# Side-chain swaps in an antibody Fv modelled against a phage head-tail connector protein

The target is a phage gp6-like head-tail connector protein from Bacilli, and the binder is an antibody Fv.

Target sequence: MISLKLVKQWLKIDWDEEDVILEFLIVSANSHLLGSGCVIPSVDSPDYQTYELAVLMLVSHWYNNRTGVDDMNDILSKPLTYGIQDLILKLKAIPKPILGDIHA

Starting Fv: VH: QVQLQETGGGLVQPGASMKLSCKASGFTFDDGRYYWVRQRPGQGLEWVAWIRPYSGSTDYNDKVKGRATITRDTSSNTAYLQMSSLTSEDTAVYYCARHFITEIYWGQGTTVTVSS VL: DIVLTQTPLTLPVSPGQRATISCRASQSLRKIKFNALQWYQQKPGQPPKLLVYWATNLASGVPARFSGSGSGTDFTLTIHPVEPEDFATYFCQQSYNKPRTFGGGTKLEIK

The two are predicted to dock like this:
């Protein structure tokens, strides 16, 4: 999972008061990508940077589109930009593992 | 293998200082936030201080502010808690914990006893 | 400071039964779409172990017999069925604001 350090660097946030909110947005971004049918690549894959950028752009989209302290309930439903949609399509194109390889 | 190893506990006299260490292994040290949490004998948990190793950003419980200092050494992946003017109220097990998004990992703790 | 009050202080239960532990906060813990409340398990001589984060989400590796519920000021940890390894002390903890505070604990004991 992408680090809070990287998200804060991307957003140019050097205060700690929003850390819990940013962590929620990171988890929401991962859930959104998985729910869209994306495969989250391994850290060693060259596709991992595409995943990181998708999370950064999703978190930025939701963070920058806030209109008040409690507007976050609606912010996750706002339409995605073309750039985010393109990254989602790239992540969906990653080959899924064979089912037997993930058998516990 | 991930590990947090606390050291530096033991018996100390009232009014003395202590320095606790938390060595992190198997983690990306800069990515987490490191907490010191203490537990008095037979009692609940109390947050003491935290540090973010990347920025050096810190915060303290008001009960220890002015006599506690949390630091880190990124070359050794170690967080430190230094406290001065110890009293019997500081007798506790001191835990180091690493927070990363929705995960928290705890060390085994180190016991500090301040003899009256 | 936000005070977390746990009930009961001691909960005797037999293996196979349901255990229900309550945590009540002195103010709402709701942030946006989540509640900033965690549940921990602690056995004697061991550090706490995270069970539930944000009131309802199971931490990684936690068995499905654990569940968290509630919102605002009233939260519940449920264990069903109780297994022999579950006899321990349980703490709630809030991350809503500073200082982060813990409940006084509930000791789950064999009946």
């Amino acid at each position: 999972m992408i680090s809070l350090k990287l998200v804060k660097q991307w957003l140019k946030i050097d205060w700690d008061e929003e850390d819990v909110i940013l962590e929620f947005l990171i988890v929401s971004a991962n859930s959104h990508l998985l729910g869209s049918g994306c495969v989250i690549p391994s850290v060693d894959s060259p596709d991992y940077q595409t995943y990181e950028l998708a999370v950064l752009m999703l978190v930025s989209h939701w963070y920058n589109n806030r209109t008040g302290v409690d507007d976050m309930n609606d912010i996750l439903s706002k339409p995605l930009t073309y750039g985010i949609q393109d990254l989602i399509l790239k992540l969906k194109a990653i080959p899924k593992p064979i089912l037997g390889d993930i058998h516990a | 293998q991930v590990q947090l190893q606390e050291t530096g506990g033991g018996l100390v006299q009232p009014g003395a200082s202590m320095k606790l260490s938390c060595k992190a292994s198997g983690f990306t040290f800069d990515d987490g936030r490191y907490y010191w949490v203490r537990q008095r004998p037979g009692q609940g948990l109390e947050w003491v201080a935290w540090i973010r190793p990347y920025s050096g950003s810190t915060d303290y419980n008001d009960k220890v502010k002015g006599r506690a200092t949390i630091t880190r050494d990124t070359s050794s992946n170690t967080a430190y808690l230094q406290m001065s003017s110890l009293t019997s109220e500081d007798t506790a097990v001191y835990y180091c914990a690493r927070h990363f998004i929705t995960e928290i990992y705890w060390g085994q703790g180190t016991t500090v006893t301040v003899s009256s | 400071d936000i005070v977390l009050t746990q009930t009961p202080l001691t909960l005797p239960v037999s293996p196979g039964q349901r255990a229900t532990i309550s945590c009540r906060a002195s103010q709402s813990l709701r942030k946006i779409k989540f509640n900033a409340l965690q549940w921990y398990q602690q056995k004697p001589g061991q550090p706490p172990k995270l069970l539930v984060y944000w009131a309802t989400n199971l931490a990684s590796g936690v068995p499905a017999r654990f569940s968290g519920s509630g919102s605002g000021t009233d939260f519940t940890l449920t264990i069903h069925p109780v297994e022999p390894e579950d006899f321990a002390t349980y703490f709630c903890q809030q991350s809503y604001n500073k200082p982060r505070t813990f409940g006084g604990g509930t000791k789950l004991e064999i009946k």

The site is largely helical and includes the target's N-terminus. It spans Met1 to Gln9, with basic Lys5 and Lys8, and Asp16 to Val27, where acidic and hydrophobic residues alternate in clusters. Numbering is sequential along each chain, and Fv positions are identified as heavy-chain or light-chain. All structures and outcomes here are computed, not measured. The starting Fv serves as the first lead.

## Heavy-chain Y54W and T102V

Relative to the starting Fv, the Y54W/T102V mutant is predicted to bind better. In CDR-H2, Tyr54 lies against target Lys5 and Gln9 and hydrogen-bonds to the latter. Trp54 gives up that bond and rests on Lys5 and Lys8, whose long side chains plausibly suit a broad ring. In CDR-H3, Val102 only grazes target Val27, as threonine does. Neither swap is isolated, and both are carried forward.

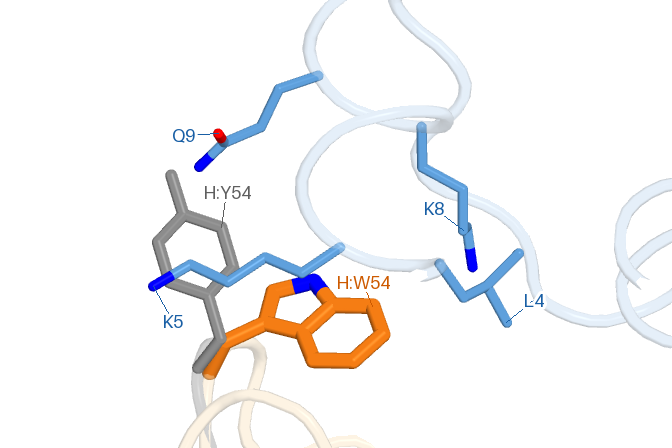
Heavy-chain Y54W near target Lys5, Lys8 and Gln9, with old side chains gray, new ones orange and target residues blue. These views use one predicted model apiece and draw its polar contacts as dashes; the discussion ignores those that don't recur across predictions.

## Heavy-chain F100I and I101L

Predicted binding strength for F100I/I101L is lower than for the current lead. In CDR-H3, Phe100 rests on target Ser3, whereas isoleucine finds no stable partner. Leu101 keeps target Met1, Glu23 and Ile26 but loses Leu4. Either loss could contribute, and the pair is dropped.

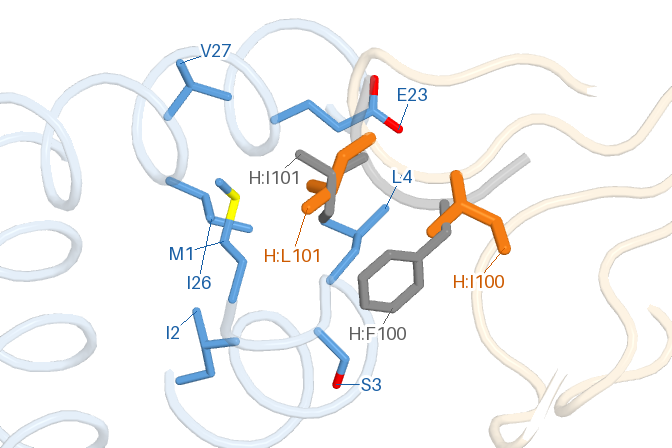
Heavy-chain F100I and I101L with target Met1, Ser3, Leu4, Glu23 and Ile26.

## Heavy-chain R52F

With R52F, the modelled association with the target improves. Arg52 in CDR-H2 forms salt bridges with target Asp16 and Asp19 but sits near the like-charged Lys8. Phe52 instead packs against Leu4 and Lys5, and heavy-chain Trp54 gains contact with target Gln9. Nonpolar packing and relief of repulsion apparently outweigh the lost bridges. This mutant becomes the current lead.

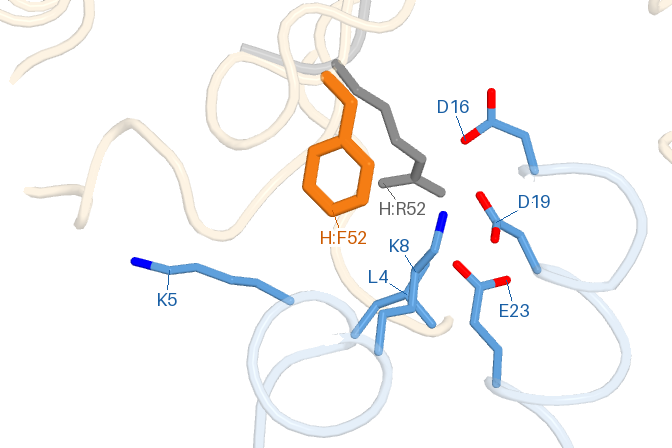
Heavy-chain R52F among target Leu4, Lys5, Lys8, Asp16 and Asp19.

## Heavy-chain F100Y

F100Y is expected to leave affinity about where it is. Tyrosine preserves the ring contact with target Ser3 and adds hydrogen bonds to the backbone of Met1 and Ser3. These bring no clear gain, perhaps because they replace bonds to water. The swap is set aside.

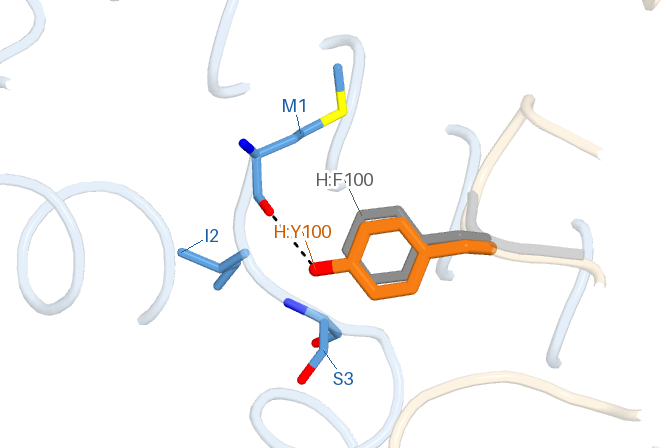
Heavy-chain F100Y beside target Met1, Ile2 and Ser3.

## Heavy-chain F52G and F100L, light-chain I32R and F34I

These swaps are flagged for a large predicted affinity loss. The mutant has no reliable placement on the target, so only the former contacts are informative. Both heavy-chain rings are removed from the N-terminal patch. In light-chain CDR-L1, charge replaces Ile32, which touches target Ile21 and Met72, and Phe34 no longer offers a ring to target Val20 and Phe24. The current lead stands.

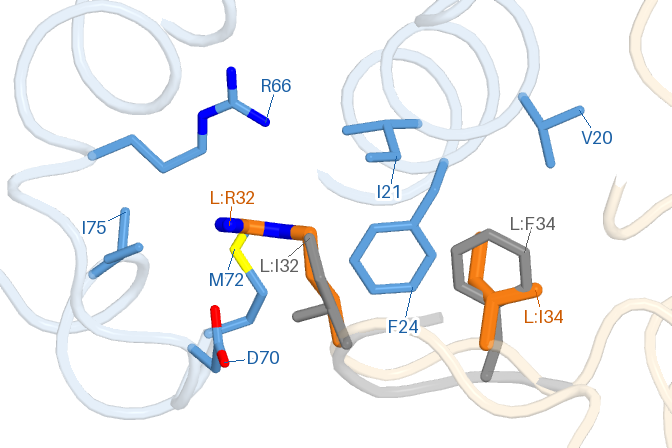
Light-chain I32R and F34I, overlaid on the lead's pose, near target Val20, Ile21, Phe24 and Met72.

## Heavy-chain D30L and W54F, light-chain K33G and F34M

With these swaps, the computed hold on the target loosens sharply. Heavy-chain Leu30, in CDR-H1, cannot form the aspartate's salt bridge with target Lys5. Heavy-chain Phe54 loses target Lys8, and Phe52 slips off Leu4. Light-chain Gly33 gives up the lysine's packing against target Phe24, Met72 and Asn73, while Met34 keeps Val20 but not Phe24. A new backbone hydrogen bond between light-chain Ile32 and target Met72 apparently cannot compensate, and the mutant is discarded.

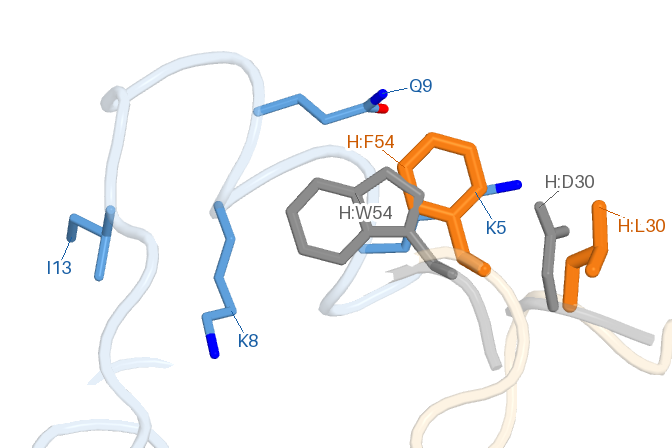
Heavy-chain W54F and D30L with target Lys5, Lys8 and Gln9.

## Heavy-chain F52G, F100L and I101G, light-chain S95G

Relative to the current lead, this mutant is predicted to bind far worse. Its position on the target is uncertain. In the lead, heavy-chain Ile101 nests among target Met1, Ser3, Leu4, Glu23 and Ile26, while light-chain Ser95, in CDR-L3, merely brushes Val20. Removing the isoleucine and both phenylalanines probably strips much of the nonpolar interface. Nothing is retained.

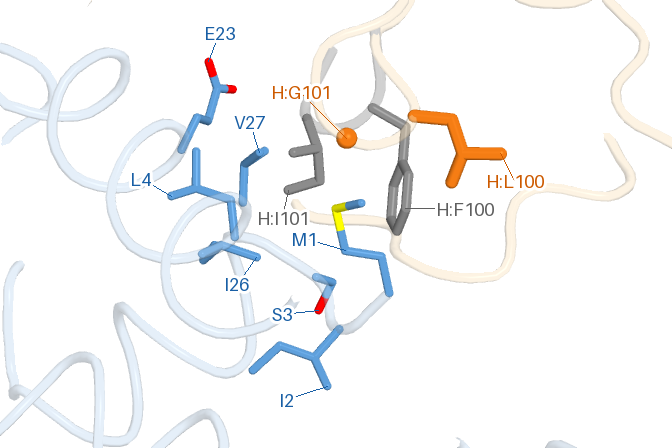
Heavy-chain I101G and F100L, overlaid on the lead's pose, near target Met1, Ser3, Leu4 and Ile26.

## Heavy-chain W54I

Predicted binding strength for W54I is far below that of the current lead. Tryptophan spans target Lys5, Lys8 and Gln9, but isoleucine reaches only Lys5. Heavy-chain Asp30 also loses its packing against target Lys5, and Ile101 its contact with Ile26. This suggests that a broad ring helps seat the neighbouring loops. Trp54 stays.

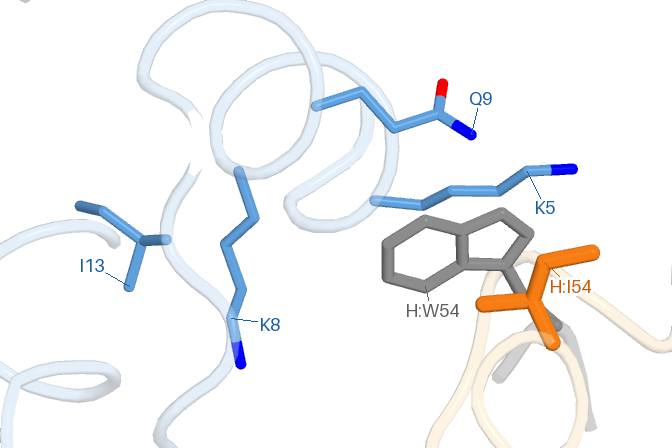
Heavy-chain W54I facing target Lys5, Lys8 and Gln9.

## Heavy-chain F52N, S57D and I101V, light-chain F34V

With these swaps, the modelled association deteriorates greatly. Heavy-chain Asn52 trades packing against target Leu4 and Lys5 for a hydrogen bond to Asp16. Heavy-chain Asp57 puts a negative charge beside that same aspartate, in place of the serine's hydrogen bond. Heavy-chain Val101 retains only target Met1 and Glu23, and Trp54 loses Lys8. Light-chain Val34 still meets target Val20 and Phe24. Repulsion and thinner packing may both contribute, and the set is rejected.

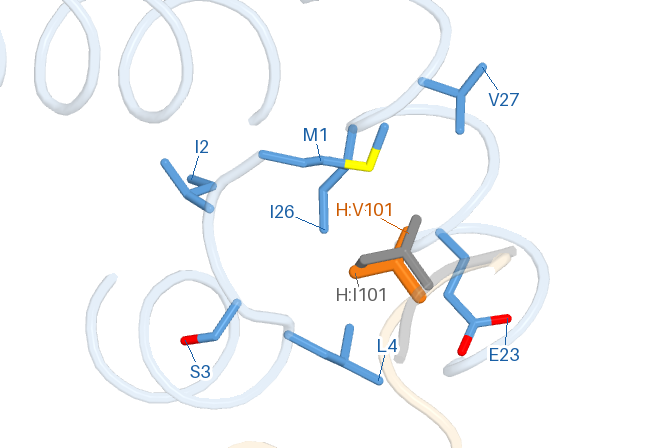
Heavy-chain I101V with target Met1, Ser3, Leu4, Glu23 and Ile26.

## Light-chain I32L

I32L is expected to leave affinity essentially intact. Leucine lies against target Ile21 and Met72, just as isoleucine does, so this patch seems to accept either branching pattern. The current lead is unchanged.

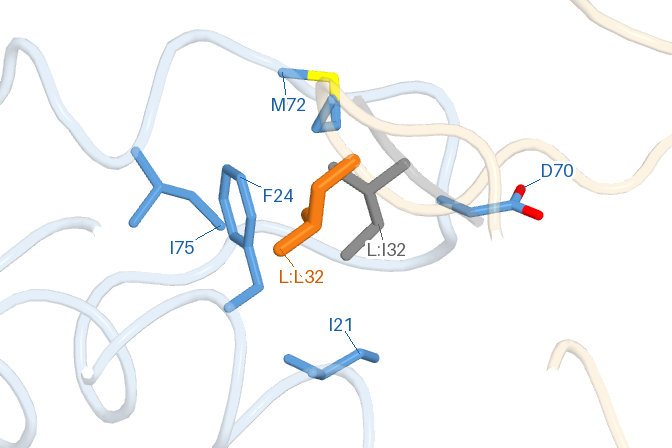
Light-chain I32L beside target Ile21 and Met72.

## Heavy-chain S57A and F100T, light-chain K31S and S95F

This combination is flagged for a steep predicted drop in affinity. No dependable complex emerges. Heavy-chain Ala57 lacks the hydroxyl that bonds to target Asp16, and Thr100 lacks the ring that covers Ser3. Light-chain Lys31 and Ser95 lie at the interface's edge near target Val20, where the added phenylalanine might crowd the surface. The cause is unresolved, and the swaps are dropped.

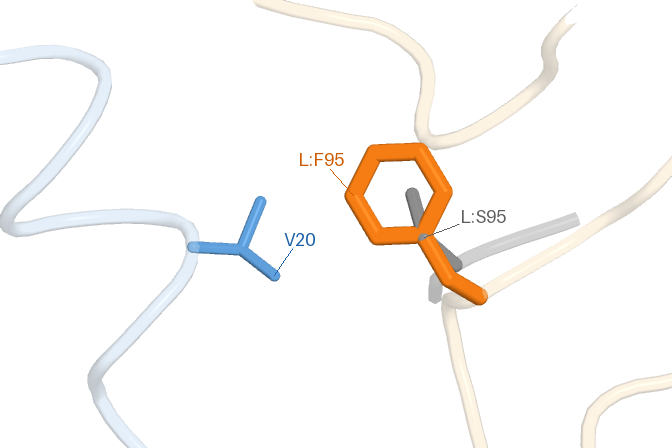
Light-chain S95F, overlaid on the lead's pose, near target Val20.

## Heavy-chain H99K

With H99K, the computed hold on the target is about unchanged. His99 in CDR-H3 scarcely reaches target Glu23, whereas lysine forms a salt bridge with it. The cost of desolvating the charges may offset their attraction. The swap is not adopted here.

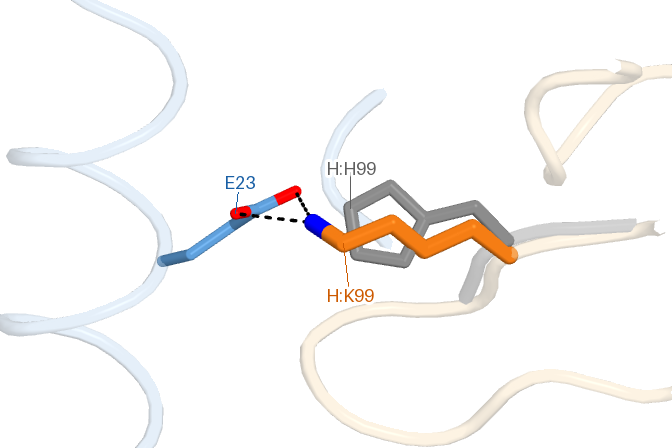
Heavy-chain H99K next to target Glu23.

## Heavy-chain F100L

Relative to the current lead, F100L is predicted to bind worse. Leucine loses the contact with target Ser3 and makes no lasting replacement. Hydrophobicity alone therefore seems insufficient where a flat ring fits, and Phe100 is kept.

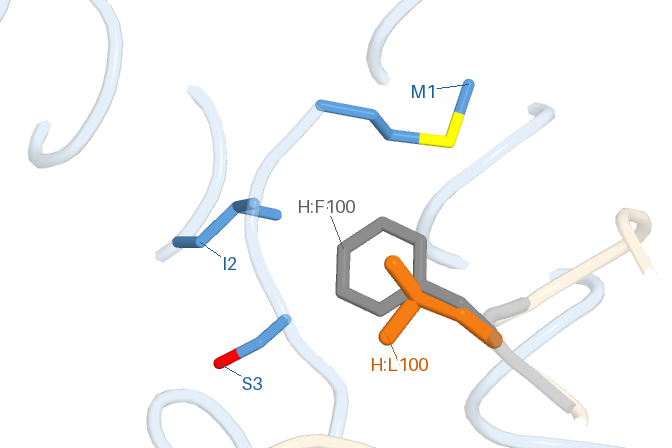
Heavy-chain F100L beside target Met1, Ile2 and Ser3.

## Heavy-chain F100V and light-chain R100W

Predicted binding strength for this pair is much lower than for the current lead. Heavy-chain Val100 loses target Ser3, as does its neighbour Ile101. In light-chain CDR-L3, Arg100 skims target Val20, and tryptophan makes no persistent contact. The result fits a preference for a ring at heavy-chain position 100, though the light-chain swap may share responsibility. Neither is kept.

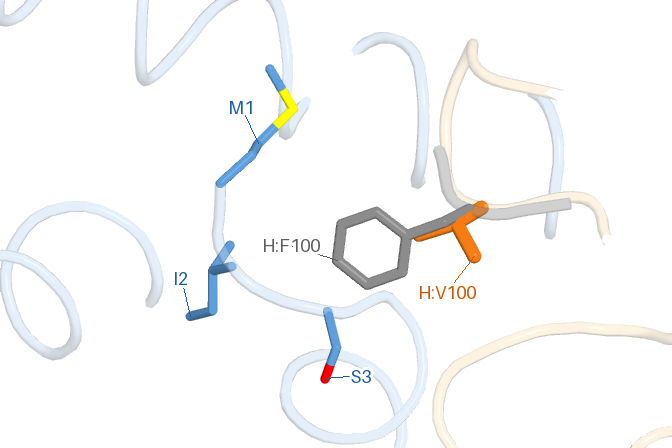
Heavy-chain F100V near target Met1, Ile2 and Ser3.

## Heavy-chain I101M

With I101M, the modelled association weakens. Methionine keeps target Met1, Glu23 and Ile26 but loses Ser3 and Leu4. Leucine and valine also miss Leu4 in their mutants, suggesting that isoleucine's particular length and branching fit this hollow. Ile101 remains.

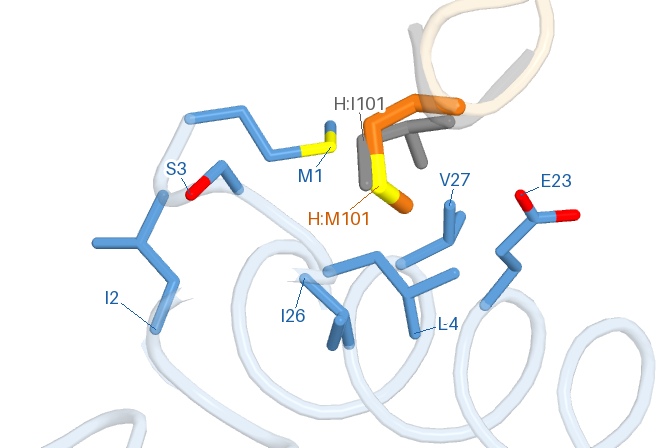
Heavy-chain I101M among target Met1, Ser3, Leu4, Glu23 and Ile26.

## Heavy-chain R33K, H99K and F100Y, light-chain I32L

Together, these swaps are expected to raise affinity. In heavy-chain CDR-H1, Arg33 bridges to target Asp16 and Asp19 but lies near Lys8. Lys33 keeps the Asp19 bridge without that like-charge approach. Heavy-chain Lys99 pairs with target Glu23, and Tyr100 bonds to the backbone of Met1 and Ser3. Light-chain Leu32 holds target Ile21 but no longer Met72. The latter three swaps are each about neutral alone, yet R33K is never tested separately, so the gain may come from it or from the combination. All four are carried forward.

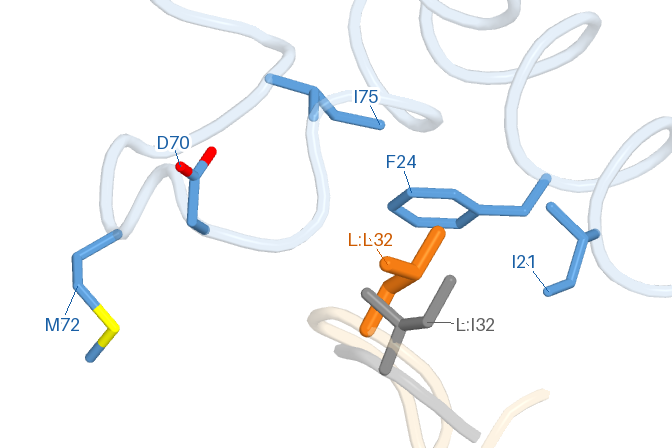
Light-chain I32L with target Ile21, Phe24 and Met72.

## The resulting Fv

This last mutant is the best overall, with a confidently modelled interface and far better predicted binding than the starting Fv. It carries heavy-chain R33K, R52F, Y54W, H99K, F100Y and T102V, plus light-chain I32L.

Final Fv: VH: QVQLQETGGGLVQPGASMKLSCKASGFTFDDGKYYWVRQRPGQGLEWVAWIFPWSGSTDYNDKVKGRATITRDTSSNTAYLQMSSLTSEDTAVYYCARKYIVEIYWGQGTTVTVSS VL: DIVLTQTPLTLPVSPGQRATISCRASQSLRKLKFNALQWYQQKPGQPPKLLVYWATNLASGVPARFSGSGSGTDFTLTIHPVEPEDFATYFCQQSYNKPRTFGGGTKLEIK

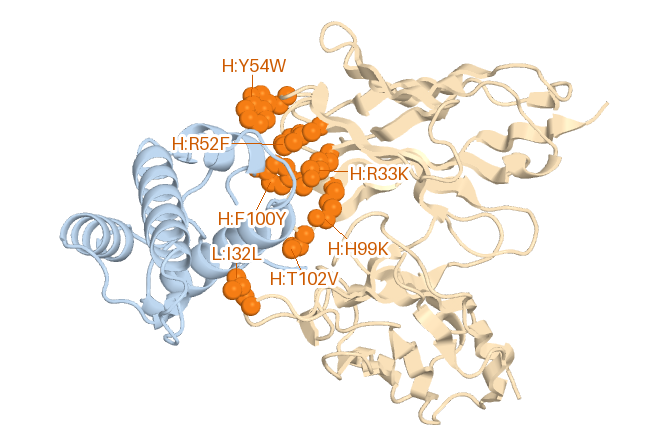
The whole final complex, with the target pale blue, the Fv pale orange and side chains that differ from the start as orange spheres.

## What the target wants from a binder

The predictions favor close, shape-matched packing around the target's N-terminus. On the heavy chain, this means phenylalanine at 52 against target Leu4 and Lys5, tryptophan at 54 across Lys5, Lys8 and Gln9, phenylalanine or tyrosine at 100 over Ser3, and isoleucine at 101 between Met1, Leu4 and Ile26.

The best model also pairs heavy-chain Asp30, Lys33, Ser57 and Lys99 with target Lys5, Asp19, Asp16 and Glu23, respectively, although an added salt bridge or hydrogen bond need not help by itself. The light chain covers target Val20, Ile21, Phe24 and Val27 with its own Phe34 and Trp54 and either isoleucine or leucine at 32.

The predictions disfavor aliphatic replacements at heavy-chain 54 and 100, and reshaping of heavy-chain Ile101. They also argue against arginine near target Lys8 and, on evidence from combined swaps only, against an acid beside target Asp16 or glycine in place of packing side chains.